Nanobody edits against Sebaldella biotin/acetyl-CoA-carboxylase ligase

The binder covered a strand and loop near the N-terminus of the Sebaldella biotin/acetyl-CoA-carboxylase ligase, along with neighbouring helix and loop residues. This surface mixed acidic and hydrophobic side chains with exposed backbone. All structures and outcomes here were computed, and none was measured.

Target sequence: MRIEHLELTDSTNEVLKRKRHKQEYDIVYADNQTASKGRRGNKWISDKGAALFSFLVKDNDYGEKTSLLVGYAVYKILDGILESDKLTFKWPNDIHYNGRKISGILIEKCEDFLIVGIGINVNNTDFGVYGETALSLKLITGKEYDVKNIIVKTVEETKQRLEKIAEEWEAVIDFLNEKHSLNNKLVENNQKEQYEVIKINYDGSLKVKKDGEKNYTDIYSDEIKGIKIKN

Starting nanobody (VHH): EVQLVESGGGQVETGGSLRLSCQASGSTDTIYISAWFRQRPGKEREFVATIMVEDRAITYGSSVKGRFTISRDNAKSTVYLQMNSLKPEDTAVYYCYALSDESQSWGQGTQVTVSS

Co-folded model of the target and the binder:
């Protein structure tokens, strides 16, 4: 595992894309990113104390499963620290604590690799405009944590889960469904389409019932933007 | 490899202006981010401004936005920080930063002191 630390970059995913020589499980992490490539767009998202990192996985045919497996790995690392039933998964790529986001995942394909980008709110406490919807380990527990150690443990956990995906996959999905904040909720996407969420399928898609329809349908993460619970 | 040398620091009264320069040498054609950081007395080093070399996208720290201007002369591999409306709180060592294909680089820093 080769590990590089940067004080500042545009995005840790972009750093890995630029590397001439890539090895599986190369890690880049940064203290600051000027252009965060989350599902929320290119807003300035600071700061020191967060785990802002990316690593390389060899390209594979798992599709949606890779993203969910990474989500499971992040959940397990955080659960080992927090040991709380307030920790939830939000399909397809978010981890929340008590309804507030603590981690997000962005996977991009580049050449023969997947670039797994992860943000975890560890020691950061100032979220600017996101102060009502985000949370960190430090705000939850009052303790500071070793960011590099969390990064390394998360990458190791992901590696172990990928190596055992054939044996463990159904158990992973069953676990994520138990922790899934959207199950049995009415949700709305950015286009104001409404769905009743039924479950996460074993292929990684989301089983839903569209408003006004009798039958279920399956949606994939690239087909839908901005899912949130409709109140 | 990239080496960075800052200049233009000094003492100035509140409300005054200074212009910092950072000259890059070495493998300068591989730089894709230039930035300024500062370290105020008793504080951790903090972000001030950044400029992307290719598309010129600029980001400022909230405490300096509207007062400081970053710019880069690509032909000279020189990045500038124009500091206007200076306050005593801007007193710090200012560091030049560059991110290149190979690594990140820091200058040695230049002192800026803003008197009341």

Numbering runs sequentially along each chain, without an antibody scheme. Each candidate was made from the best design so far, called the parent sequence, and compared with it. Edits always refer to binder residues.

1. Basically, Tyr97→Asn pushed predicted binding downward. In CDR3, Tyr97 had lain against target Glu7 and Leu8 and hydrogen-bonded to the Leu8 backbone. Asparagine, probably too short to reach, made no lasting contact. The binder also lost hydrogen bonds from Tyr32 to target Arg18 and from Gln104 to the target Glu7 backbone, along with Phe37's contact with target Leu8.

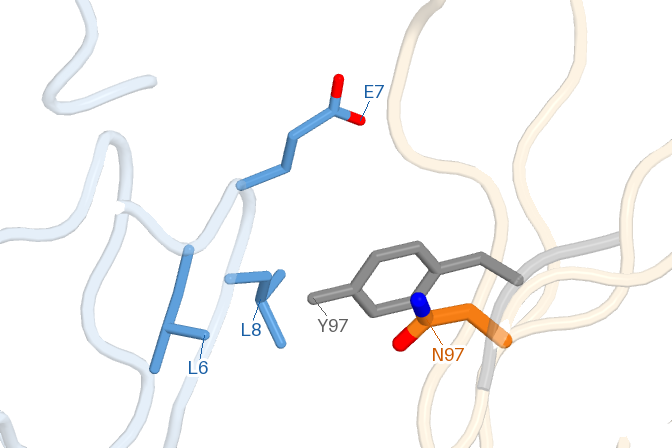
Tyr97→Asn beside target Leu6, Glu7 and Leu8, with the old side chain gray, the new one orange and target residues blue. Dashes in these pictures mark polar contacts in a single prediction; the description keeps to bonds found in a majority of the models.

2. Leu99→Val/Gln104→Arg, placed in the parent's CDR3, seemed unfavorable to predicted binding. Leu99 had rested on target Leu6 and Thr9, whereas valine only grazed Leu6 and Leu8. Arg104 formed a salt bridge with target Glu7 but gave up glutamine's hydrogen bonds to the His5 and Glu7 backbone. This pair alone could not show which edit was responsible.

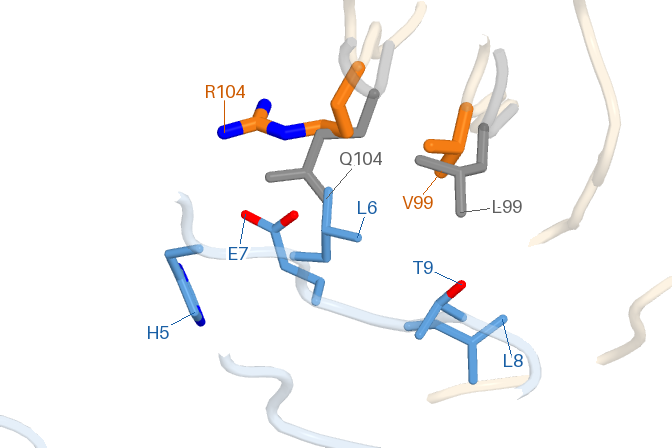
Leu99→Val/Gln104→Arg with target His5 through Thr9.

3. Following Tyr97→Ser/Gln104→Asn, the target was predicted to be bound far worse than by the parent. No reliable binding arrangement emerged. Both replacements were polar but shorter, so they may have fallen short of the target backbone between His5 and Leu8 that the original pair had gripped.

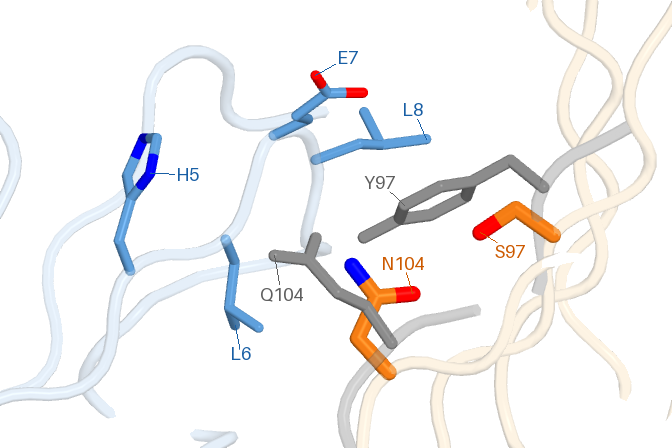
Tyr97→Ser/Gln104→Asn near target His5, Leu6, Glu7 and Leu8.

4. Tyr97→Leu/Leu99→Ala yielded a much looser binder in the prediction, and its position on the target was uncertain. Leucine could not supply tyrosine's hydrogen bond to the target Leu8 backbone, and alanine offered little to cover target Leu6 and Thr9. Either loss could have mattered.

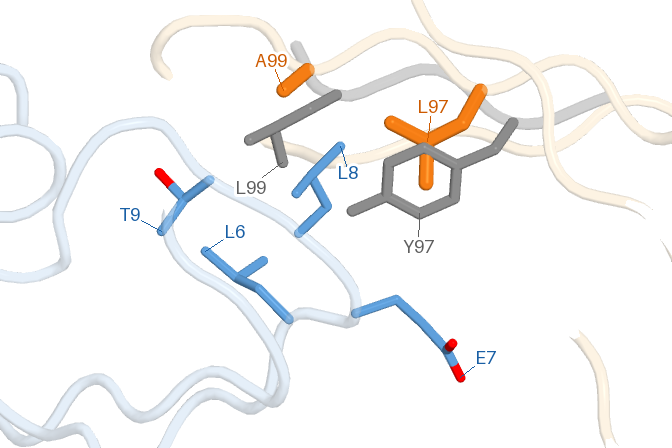
Tyr97→Leu/Leu99→Ala alongside target Leu6 through Thr9.

5. Met52→Leu/Gln104→Glu pushed modelled binding sharply downward. In CDR2, Met52 had leaned on target Asp10, while leucine merely brushed Asp10 and Thr34. Glu104 kept its contact with target Leu6 and a hydrogen bond to the Glu7 backbone, but lost the bond to His5. A negative charge beside target Glu7 may have added to the cost, although the two edits were not separated.

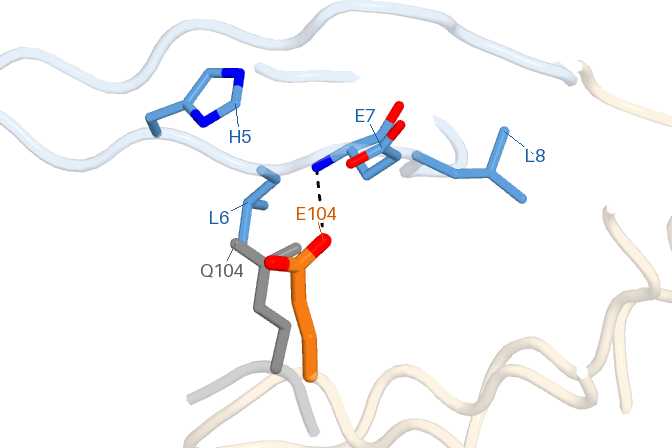
Gln104→Glu next to target His5, Leu6, Glu7 and Leu8.

6. Ala35→Met/Gln104→Val appeared strongly unfavorable to computed binding. The complex could not be placed with confidence. Ala35 in CDR1 had only skimmed target Leu8, and methionine may have crowded that spot. Valine, meanwhile, had no polar group to replace Gln104's bonds to the target backbone.

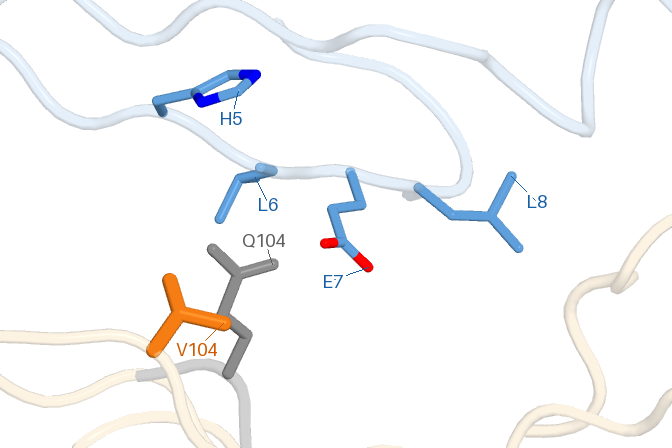
Gln104→Val against target His5 through Leu8.

7. After Tyr32→Met/Tyr97→Phe, the target was expected to be held far more weakly than by the parent, and no dependable complex was obtained. Tyr32 in CDR1 had touched and hydrogen-bonded to target Arg18. Phe97 retained the ring but lacked the hydroxyl that presumably bonded to the target Leu8 backbone. With both tyrosines gone, the loss could not be assigned to that hydroxyl alone.

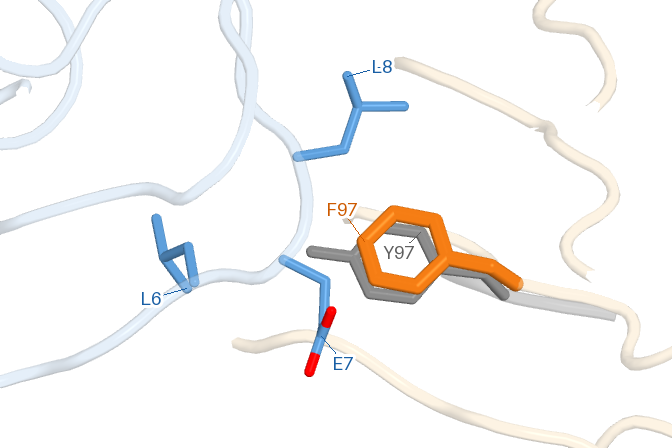
Tyr97→Phe near target Leu6, Glu7 and Leu8.

8. Tyr97→Leu/Glu102→Leu gave a much weaker predicted binder. Again the docking was unresolved. Glu102 in CDR3 had made only glancing contact with target Glu4, so losing Tyr97's ring and hydrogen bond was the likelier cause, though this remained an inference.

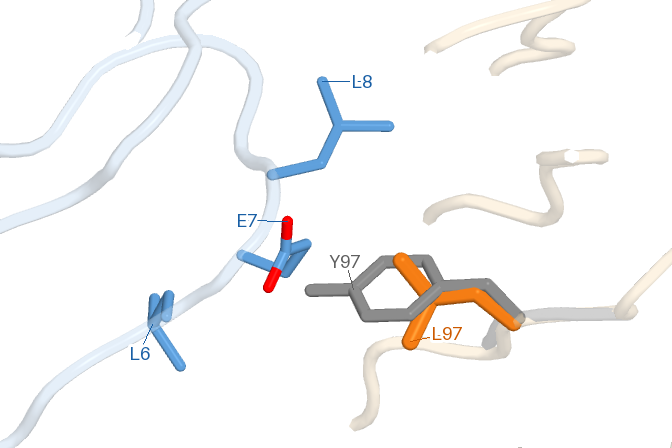
Tyr97→Leu laid onto the earlier design's pose, with target Leu6, Glu7 and Leu8.

9. Thr50→Gln/Tyr97→Leu drove predicted binding far down, leaving no trustworthy geometry. Thr50 in CDR2 had sat against target Thr34, where a longer side chain might not have fitted. However, all three candidates carrying Leu97 had now fared similarly, so little could be concluded about position 50.

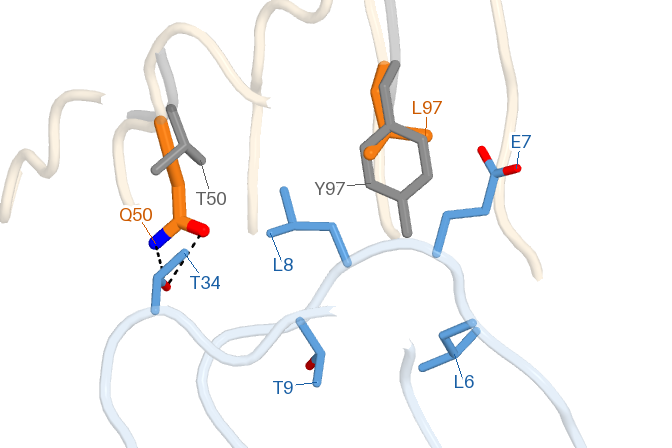
Thr50→Gln/Tyr97→Leu with target Leu6 through Thr9 and Thr34.

10. Leu99→Val, placed in the parent, seemed favorable to modelled binding. Valine stayed against target Leu6 and let go of Thr9. Binder Tyr97 gained a hydrogen bond to the target Glu7 backbone, framework Ser62 gained one to the target Trp44 backbone, and the backbone of binder Asp101 bonded to target Lys19. Binder Tyr32 lost its bond to target Arg18.

The smaller side chain may have let the binder settle more closely. The result also pointed to Arg104 as the liability in candidate 2, despite its salt bridge. Val99 was carried forward.

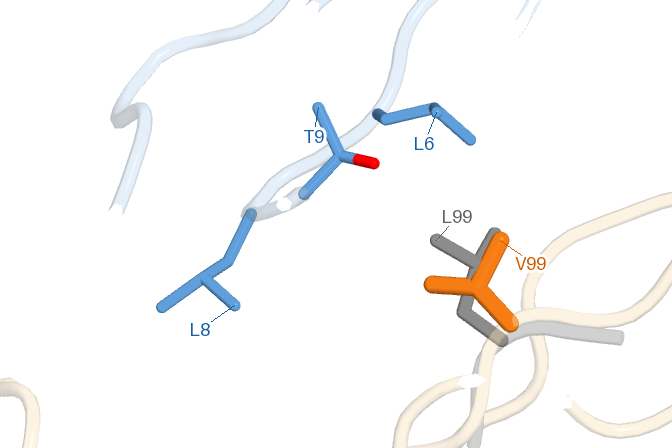
Leu99→Val beside target Leu6, Leu8 and Thr9.

11. Following Glu102→Asp/Ser103→Val, the target was predicted to be bound worse than by the new parent. Both CDR3 residues had been only lightly in touch with target Glu4. Asp102 grazed target Glu4 and Arg20, and Val103 made no persistent contact. The recently gained bonds to target Trp44 and Lys19 disappeared, suggesting an indirect effect through the shape of the loop.

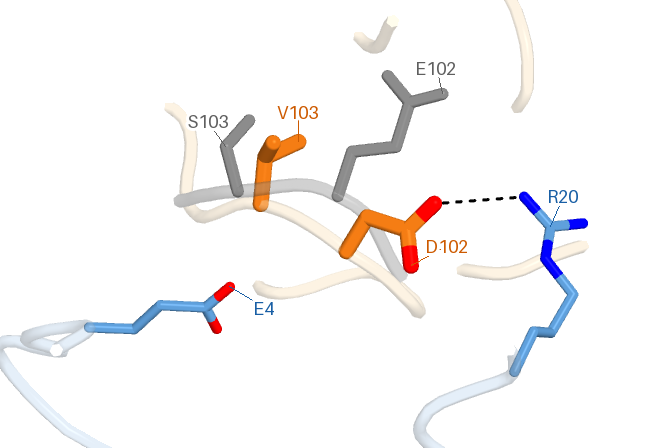
Glu102→Asp/Ser103→Val near target Glu4 and Arg20.

12. Met52→Trp yielded a far looser binder by computation. Tryptophan kept the contact with target Asp10 and added a hydrogen bond to Thr34, while binder Ser62 lost its bond to the target Trp44 backbone. These contacts did not explain so large a drop. Methionine's slender, flexible chain may have fitted where a rigid ring, and perhaps the branched leucine of candidate 5, did not.

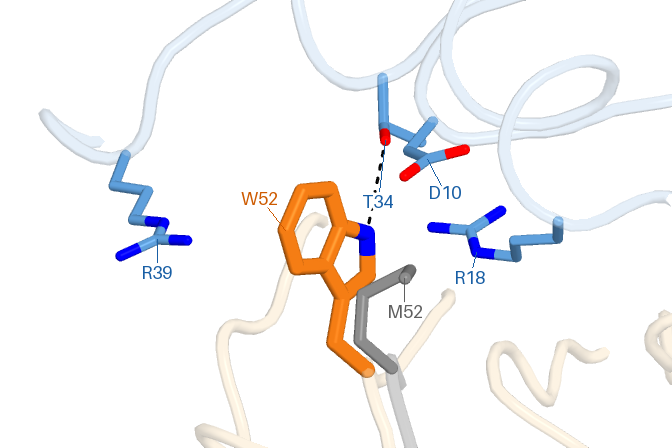
Met52→Trp among target Asp10, Arg18, Thr34 and Arg39.

13. Thr59→Ile/Tyr97→His sent expected binding steeply downward. No convincing arrangement of the two proteins was found. Thr59 in CDR2 had rested on target Trp44, and isoleucine removed its hydroxyl. Histidine, though aromatic and polar, was probably too short to reproduce Tyr97's bonds to the target Glu7 and Leu8 backbone. The two effects could not be disentangled.

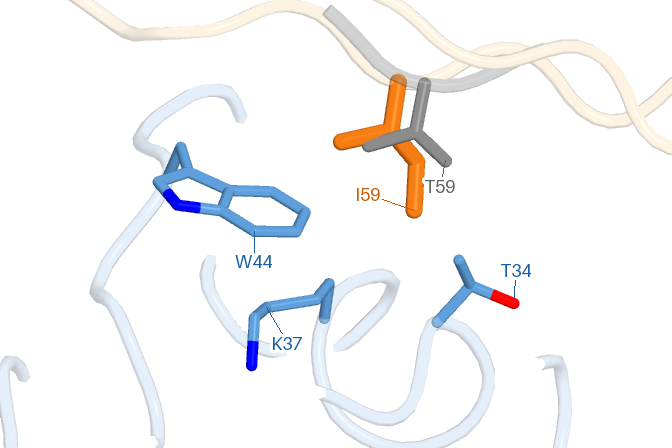
Thr59→Ile near target Thr34, Lys37 and Trp44.

14. Tyr97→Trp, on its own, appeared highly unfavorable to predicted binding, and the binder's placement became uncertain. Tryptophan offered a larger ring, with its hydrogen-bond donor in a different place. Together with the earlier replacements, this suggested that target Glu7 and Leu8 suited tyrosine's particular combination of ring size and terminal hydroxyl.

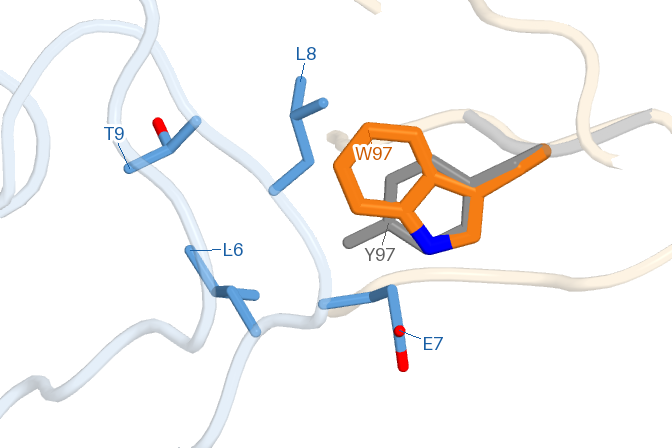
Tyr97→Trp laid onto the earlier design's pose, with target Leu6 through Thr9.

15. With Asp101→Gln, the target was predicted to be bound about as well as by the parent. This CDR3 position kept its backbone hydrogen bond to target Lys19, which needed no particular side chain. Glutamine also lay against target Arg18 and bonded to its backbone. The additions brought no net gain, perhaps because a negative charge was lost near these basic residues. The parent was retained.

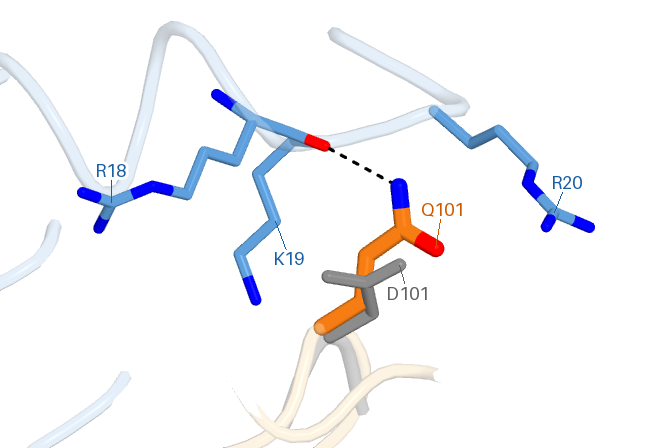
Asp101→Gln beside target Arg18, Lys19 and Arg20.

16. Ile58→Ala/Ser103→Gly yielded a tighter predicted binder. Position 58 in CDR2 had no regular target contact before or after. Gly103 skimmed target Leu6 as well as Glu4, and binder Thr50 came to rest on target Leu8. Glycine may have eased the turn of CDR3, but the contacts explained little and neither edit was tested alone. Both were carried forward.

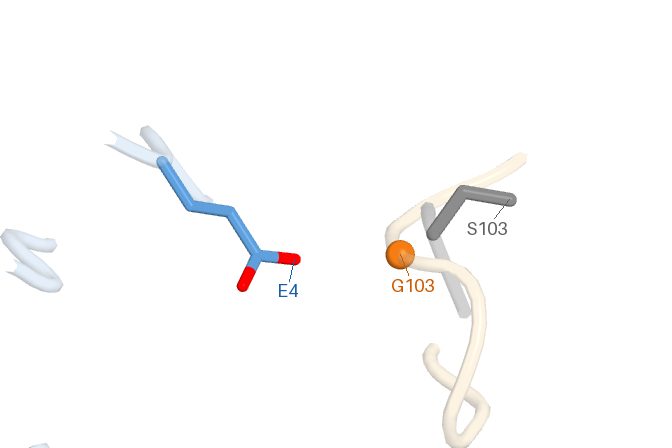
Ser103→Gly next to target Glu4.

17. Ile33→Leu/Thr59→Gln pushed computed binding upward. In CDR1, Ile33 had contacted target Thr9, and leucine reached Leu8 as well. Gln59 preserved threonine's contact with target Trp44 while also meeting Thr34 and hydrogen-bonding to its backbone. Added hydrophobic cover and a longer polar reach were both plausible contributors, and both edits were kept.

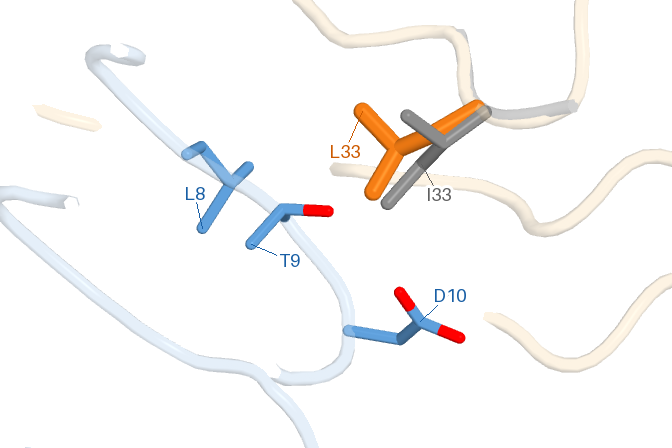
Ile33→Leu with target Leu8, Thr9 and Asp10.

Candidate 17 was the best design overall, combining Ile33→Leu/Ile58→Ala/Thr59→Gln/Leu99→Val/Ser103→Gly. Its predicted binding was far better than the starting nanobody's, and its interface was modelled with confidence.

Final sequence: EVQLVESGGGQVETGGSLRLSCQASGSTDTIYLSAWFRQRPGKEREFVATIMVEDRAAQYGSSVKGRFTISRDNAKSTVYLQMNSLKPEDTAVYYCYAVSDEGQSWGQGTQVTVSS

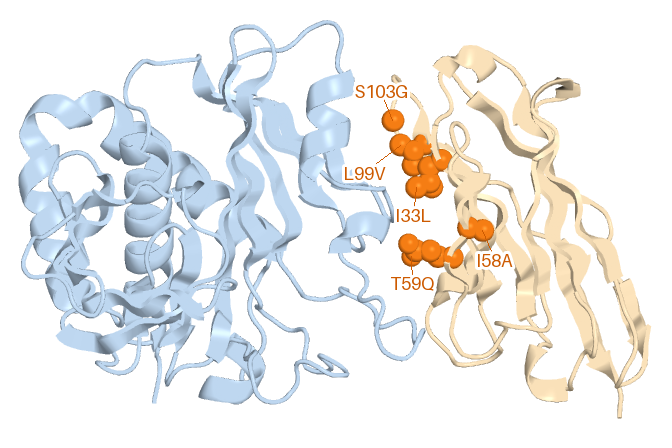
The final complex, with the target pale blue, the binder pale orange and side chains that differ from the start as orange spheres.

The predictions favored a binder that gripped the target backbone from His5 to Leu8. Binder Tyr97 and Gln104 supplied those hydrogen bonds, and every candidate that replaced either fared worse, although most carried a second edit. Around them, the models favored hydrophobic cover: compact Val99 on target Leu6, and Leu33, Phe37, Phe47 and Thr50 around target Leu8. Target Glu7 was met by binder Phe37 and Trp106 and by a salt bridge from Arg45.

Farther out, the predictions favored flexible Met52 at target Asp10 and, as part of a pair, the long polar Gln59 at target Thr34 and Trp44. Binder Ser62 bonded to the target Trp44 backbone, binder Tyr32 rested on target Arg18, and binder Glu44 paired with target Lys48. Small residues at binder positions 58 and 103 helped jointly, and position 101 accepted either aspartate or glutamine.

The changes to avoid, on these predictions, were replacing Tyr97, putting a bulky ring at position 52, and trading Gln104's backbone bonds for a charge. An extra hydrogen bond or salt bridge did not by itself improve modelled binding.